Researcher: The target is holo-[acyl-carrier-protein] synthase from an unclassified Mycolicibacterium: MTELVPPPGYRIRTGCDIVAVAEVEQSIARFGDRYLRRVFTPGELSYSDGPDRAARLAARFAAKEAVIKAFAEPSAAFGFFDVEVETVGSVPRLVFRGTAARLAAEQGWVSSSVSLTHAPCHAAAMVAASCVESPRSTNG

The starting minibinder is: MSEEELEEELLALPPFQRFFAYQEEQLEKKLEESSDELSEEEKEEARRKFRETKRNWVKDFLSD

The two are predicted to dock like this:
């Protein structure tokens, strides 16, 4: 018998975002490499090279915003490099640094998943995380 | 164009505006919801830390 009910003390956090590809294109046109290197990690830039680069970058941008929404922690300030989309063998995954790494630990994130998609004019990302709820930290 | 004016132009671009504006909006909601628990000084310190994060990013952007 297979149960689909999560164990007690677990919760799911989600976030999603949609980004217009033209906004990324305009930023690249305006600022070039300065925009690229300040918003995207070297790995994100390397993986996104080639056809549809702006749409693939827009998807990574959407992922960063989706993660911020999934944390749902208004008193935290995030930079662009707090969240990286790393691709291993064509499967995207999230890497957290700085404030995002701290919050993931504090909120008990034990796994996370990201899905990316894009079309000619828009890109989107969805994030889901499984989090262990600490009885002590649920009050504070 | 002064550096401050360039910062304002940069932050008005939709991707940057959305990234920081969403965070700032959520912070203000939290501060309003916690009004009885935080002094006005504590609220302003939280706002100052957020502004410092945004300003530091923009300064790094402009320096290269």
């Amino acid at each position: 018998m297979t149960e689909l009910v999560p164990p007690p003390g677990y919760r799911i956090r989600t976030g999603c975002d949609i980004v217009a590809v033209a906004e990324v294109e305009q930023s690249i046109a305006r600022f070039g490499d300065r925009y690229l290197r300040r918003v995207f990690t070297p790995g994100e830039l390397s993986y996104s090279d080639g056809p549809d680069r702006a749409a693939r970058l827009a998807a990574r941008f959407a992922a960063k915003e989706a993660v911020i929404k999934a944390f749902a922690e208004p008193s935290a300030a995030f930079g662009f490099f707090d969240v990286e989309v790393e691709t291993v063998g064509s499967v995207p995954r999230l890497v957290f640094r700085g404030t995002a790494a701290r919050l993931a630990a504090e909120q008990g994130w034990v796994s996370s998943s990201v899905s990316l998609t894009h079309a000619p004019c828009h890109a989107a990302a969805m994030v889901a995380a499984s989090c262990v709820e600490s009885p002590r930290s649920t009050n504070g | 164009m002064s550096e401050e004016e360039l910062e304002e132009e940069l932050l008005a671009l939709p991707p940057f505006q959305r990234f920081f504006a969403y965070q700032e909006e959520q912070l203000e909601k939290k501060l309003e919801e916690s009004s009885d628990e935080l002094s006005e000084e504590e609220k302003e310190e939280a706002r100052r830390k957020f502004r410092e994060t945004k300003r530091n990013w923009v300064k790094d952007f402009l320096s290269d």

Modeller: All structures and binding changes here are computed predictions, unconfirmed by measurement.

Researcher: What is your best estimate for p.Phe19Trp, in the binder's second helix: does it strengthen, weaken or preserve binding?

Modeller: Preserves it, by this estimate. Neither version has a reliable pose on the target, so the larger ring has no contacts to interpret. The starting design remains the current lead.

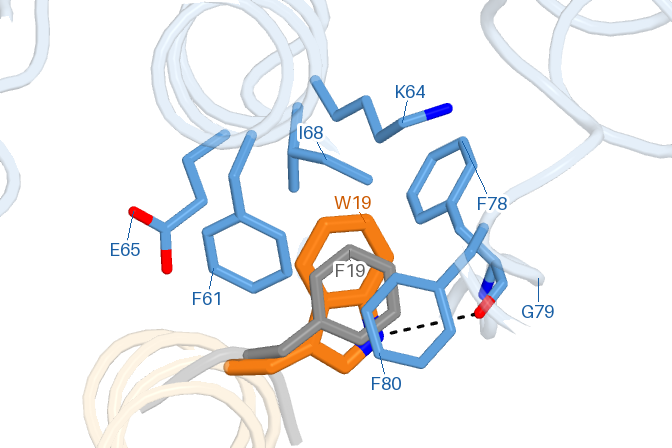
Binder p.Phe19Trp with target Phe61, Ile68 and Phe80; old side chains are gray, new ones orange and target residues blue. In every panel, a dashed line is a polar contact in that particular model; some don't hold up in repeat predictions, and the text doesn't count them.

Researcher: Does p.Gln23Leu, in the same helix, do anything to binding?

Modeller: Not really, it's predicted to be neutral. Trading a polar amide for a hydrophobic side chain leaves the binder's placement uncertain, and the mutation is not kept.

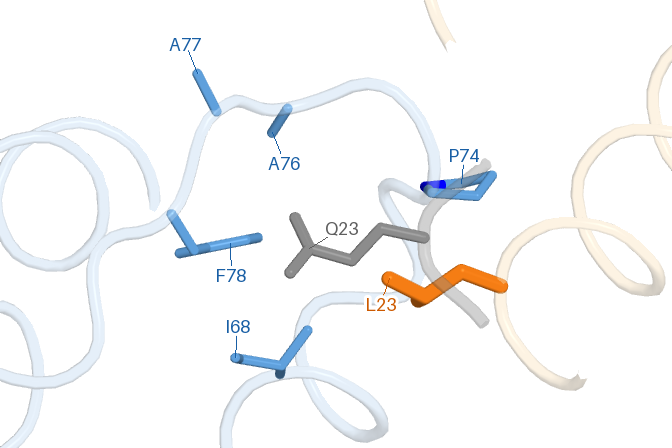
Binder p.Gln23Leu with target Ile68, Pro74 and Phe78.

Researcher: Would p.Asp64Tyr, at the binder's C-terminus, bind better or worse than the current lead?

Modeller: Worse, as modelled. Losing the acidic side chain may matter, but there is no dependable pose to show why.

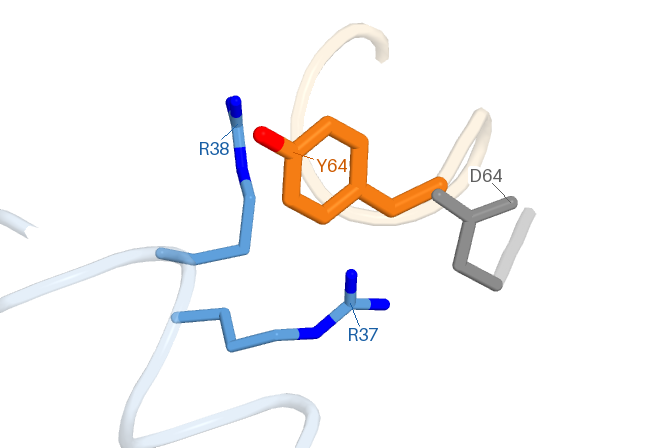
Binder p.Asp64Tyr with target Arg37 and Arg38.

Researcher: If we make p.Leu10Ile in the first helix, do we lose affinity?

Modeller: No, predicted affinity is kept. Moving the side chain's branch point doesn't settle the pose, and the current lead stands.

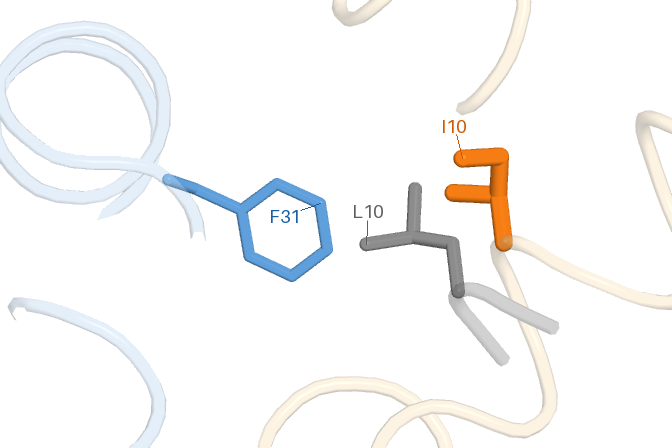
Binder p.Leu10Ile with target Phe31.

Researcher: Is p.Phe61Tyr, in the binder's third helix, an improvement?

Modeller: No, a predicted regression. An added hydroxyl can be costly to bury, though without a trustworthy pose that is a guess.

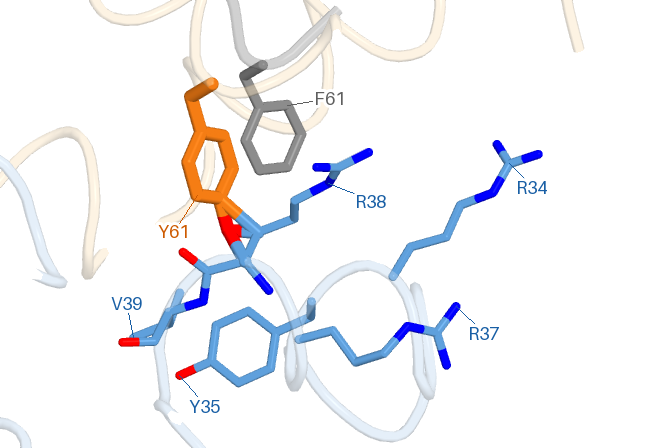
Binder p.Phe61Tyr with target Arg34, Tyr35 and Arg38, the old binder laid onto the new pose.

Researcher: Is the p.Phe19Arg variant a poorer binder than the current lead?

Modeller: No, it is modelled as equivalent. Even replacing an aromatic ring with a positive charge leaves the placement unresolved, so phenylalanine stays.

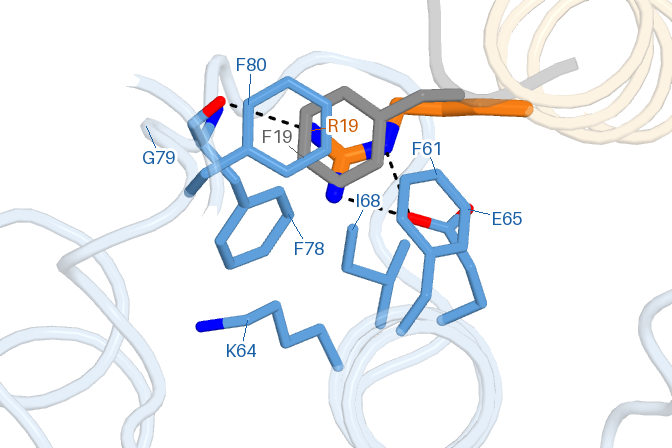
Binder p.Phe19Arg with target Lys64, Glu65 and Ile68.

Researcher: Would you expect p.Asp64Glu to strengthen, weaken or preserve binding?

Modeller: Preserve it, by this estimate. Glutamate retains the charge that tyrosine removes, which may explain the difference, although the pose is still uncertain. The current lead is unchanged.

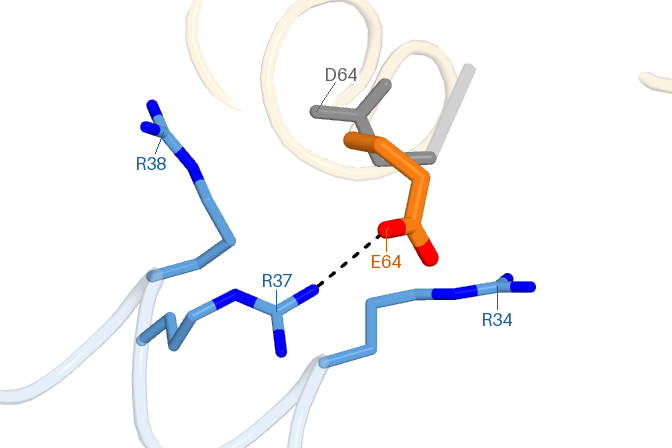
Binder p.Asp64Glu with target Arg34, Arg37 and Arg38.

Researcher: Does pairing p.Tyr22Ser, in the second helix, with p.Asp64Tyr affect binding at all?

Modeller: Yes, it weakens predicted binding, again with no clear pose. Since p.Asp64Tyr is unfavorable alone, the serine cannot be singled out for blame. Neither is kept.

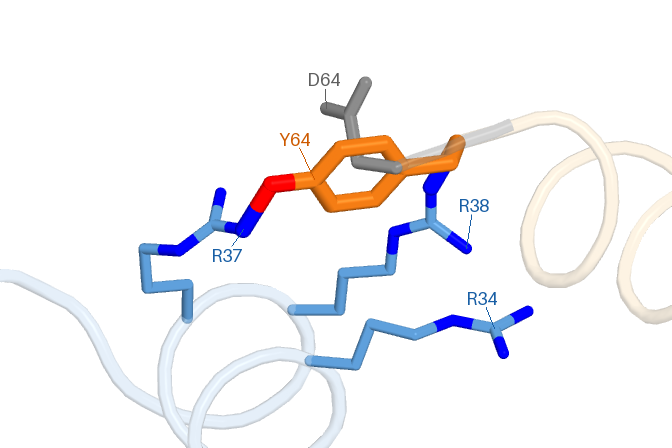
Binder p.Asp64Tyr in the paired variant, with target Arg34, Arg37 and Arg38.

Researcher: Would the p.Tyr22Ile variant bind better or worse than the current lead?

Modeller: Better, as computed, and it becomes the current lead. The binder now has a well-defined pose, with Ile22 against target Glu65, Ile68 and Lys69. A compact hydrophobic group probably fits this target helix better than a bulky phenol, meeting the isoleucine and the hydrocarbon stems of its charged neighbors.

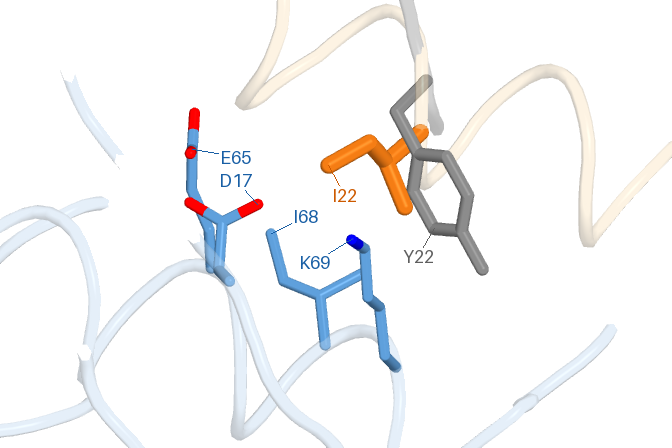
Binder p.Tyr22Ile with target Glu65, Ile68 and Lys69.

Researcher: Binder Glu37, in the second helix, has no lasting contact with the target. Does p.Glu37Lys cost affinity?

Modeller: No, affinity is expected to hold. Lysine finds no stable partner either, which probably explains why charge reversal is tolerated. Binder Lys30 now touches target Ser75, but the current lead stays.

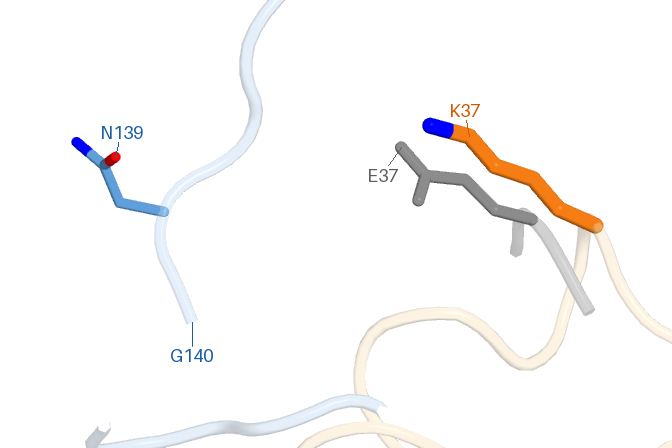
Binder p.Glu37Lys with target Asn139 and Gly140.

Researcher: Binder Asp60, in the third helix, makes a salt bridge and a backbone hydrogen bond with target Arg38. Is p.Asp60Asn an improvement?

Modeller: No; predicted binding is neither better nor worse. The neutral amide loses the salt bridge, while the backbone bond survives. New backbone hydrogen bonds from binder Leu62 and Ser63 to target Arg34 may compensate. Aspartate is retained.

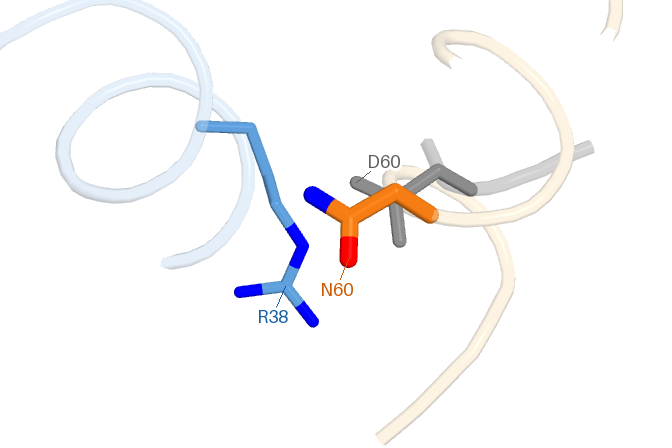
Binder p.Asp60Asn with target Arg38.

Researcher: Back at the binder's unengaged Glu37, does p.Glu37Gln make a poorer binder?

Modeller: No, an equivalent one in the prediction, and it is not adopted. Glutamine also lacks a steady partner. Binder Gln23 meets target Phe78, and binder Leu62 gains a backbone bond to target Arg34, without evident benefit.

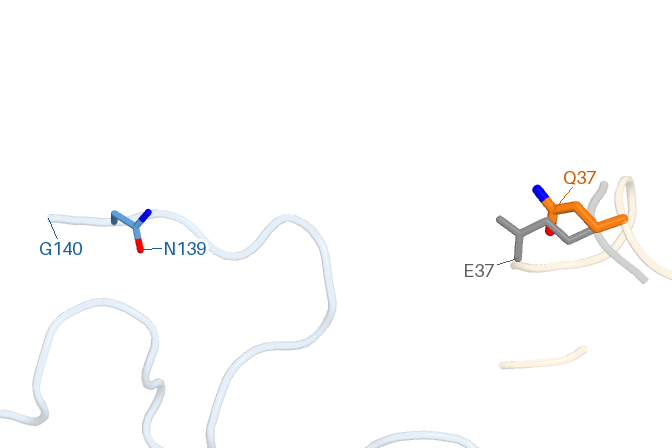
Binder p.Glu37Gln with target Asn139 and Gly140.

Researcher: Binder Pro15, near the start of the second helix, rests against target Tyr35 and Phe61. What is your estimate for p.Pro15Glu?

Modeller: It strengthens predicted binding greatly, and joins Ile22 in the current lead. Glu15 keeps those aromatic contacts, lies against target Glu23, and hydrogen-bonds to target Ser27 and Tyr35. These bonds plausibly outweigh repulsion between the glutamates. The binder's first helix also gains contacts, including a salt bridge from Glu3 to target Arg38, while some packing elsewhere is lost.

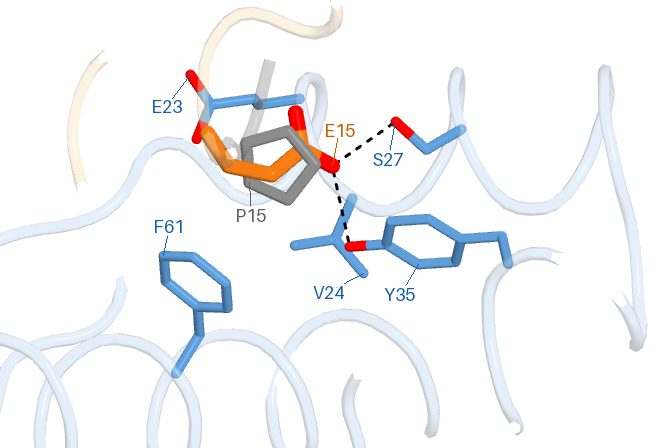
Binder p.Pro15Glu with target Glu23, Ser27, Tyr35 and Phe61.

Researcher: With binder Glu15 bonded to those hydroxyls but beside a like charge, does p.Glu15Gln do anything to binding?

Modeller: Yes, it weakens it in the model. Gln15 keeps the packing and hydrogen bonds and adds a bond to the backbone of target Glu23, so local contacts don't explain the drop. A carboxylate may accept stronger hydrogen bonds, or the loss of binder Glu3's salt bridge may matter. Glutamate stays.

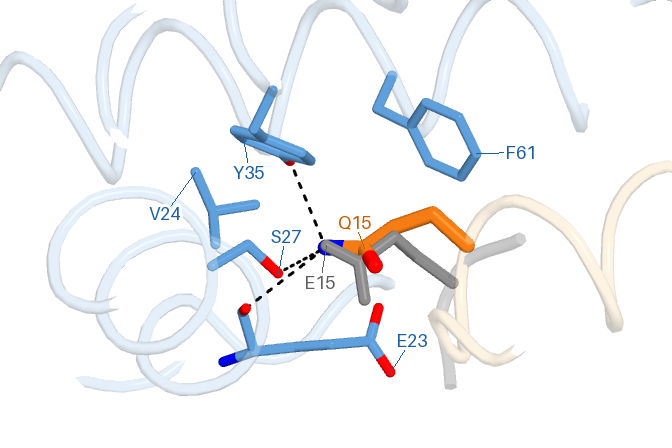
Binder p.Glu15Gln with target Glu23, Ser27 and Tyr35.

Researcher: Binder Leu10 touches target Phe31, Tyr35 and Arg38. Would p.Leu10Val bind better or worse?

Modeller: Better, by prediction, so it is carried forward. Val10 touches only target Phe31, and binder Glu3 loses its salt bridge. However, binder Glu9, Phe16 and Gln26 gain packing against target Arg30, Phe61 and Ile68, respectively. The smaller side chain may let the helices settle more favorably.

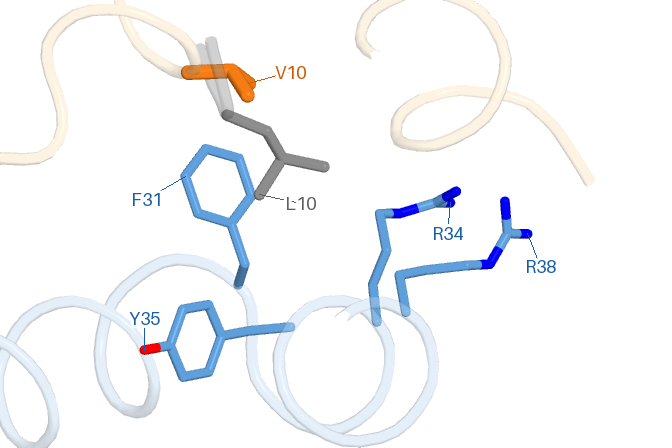
Binder p.Leu10Val with target Phe31, Tyr35 and Arg38.

Researcher: The binder's own Phe61 nestles among target Phe31, Arg34, Tyr35 and Arg38, with a backbone hydrogen bond to Arg34. If we make p.Phe61Trp, do we lose affinity?

Modeller: Yes, predicted affinity falls sharply. Of those partners, tryptophan retains only Arg38. Since tyrosine also fares worse, this site probably has little room for anything larger than phenylalanine, which is kept.

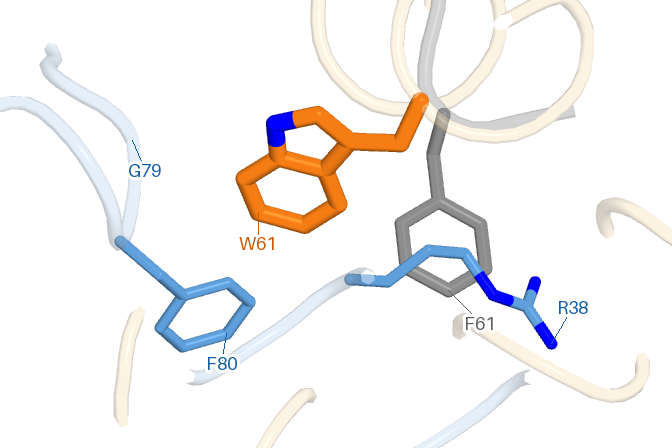
Binder p.Phe61Trp with target Arg38, Gly79 and Phe80, the old binder laid onto the new pose.

Researcher: Binder Phe19 contacts target Phe61, Lys64, Ile68 and Phe78 through Phe80, with a backbone hydrogen bond to Glu65. Binder Gln23 touches target Ile68 and Ala77 and hydrogen-bonds to the Phe78 backbone. Is p.Phe19Trp together with p.Gln23Leu an improvement?

Modeller: Yes, a predicted improvement, and both enter the current lead. Trp19 adds packing against target Glu65 and gives up only Gly79. Leu23 loses the hydrogen bond and sits against target Ile68, Ser75 and Phe78. Binder Arg18 and Lys30 gain salt bridges to target Asp17 and Glu73, respectively.

More hydrophobic surface probably suits this patch, but neither mutation can take the credit alone. Each is neutral in the starting design, so they may need each other or an already settled pose.

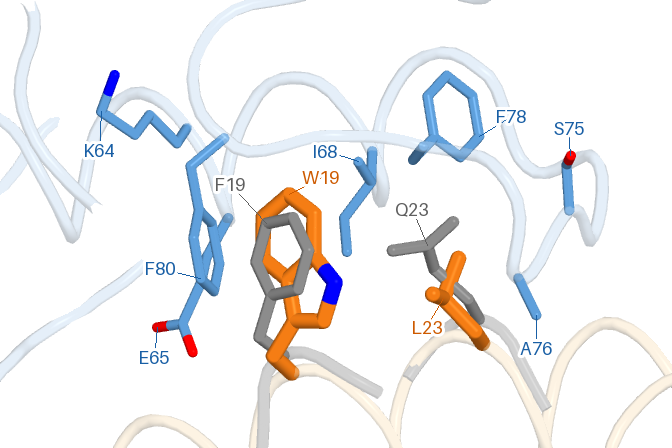
Binder p.Phe19Trp and p.Gln23Leu with target Glu65, Ile68, Phe78 and Phe80.

Researcher: Which design is best overall?

Modeller: The one carrying p.Leu10Val, p.Pro15Glu, p.Phe19Trp, p.Tyr22Ile and p.Gln23Leu, predicted to bind far better than the start: MSEEELEEEVLALPEFQRWFAILEEQLEKKLEESSDELSEEEKEEARRKFRETKRNWVKDFLSD

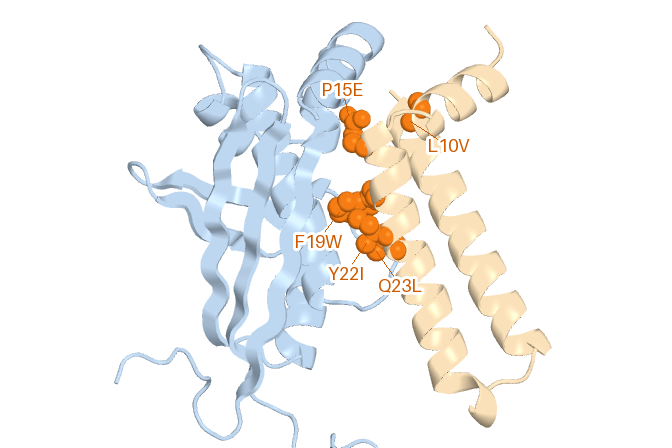
The final complex, with the target pale blue, the binder pale orange and the side chains that differ from the start as orange spheres.

Researcher: What does this target want from a binder?

Modeller: The predictions favor a hydrophobic face on the binder's second helix: aromatics at 16 and 19 against target Phe61 and Phe80, and aliphatic side chains at 22 and 23 around target Ile68. Polar contacts border that face. Glutamate at 15 is preferred to proline or glutamine beside target Ser27 and Tyr35, while binder Arg18 and Lys30 pair with target acids.

They also favor a small hydrophobic residue at binder position 10 against target Phe31, and phenylalanine at binder position 61, where the binder's C-terminal stretch makes backbone hydrogen bonds with target Arg34 and Arg38. Charge at binder position 37 seems unimportant. They argue against larger rings at binder position 61, and against tyrosine in place of the acid at 64, which pairs with target Arg34 in the final model.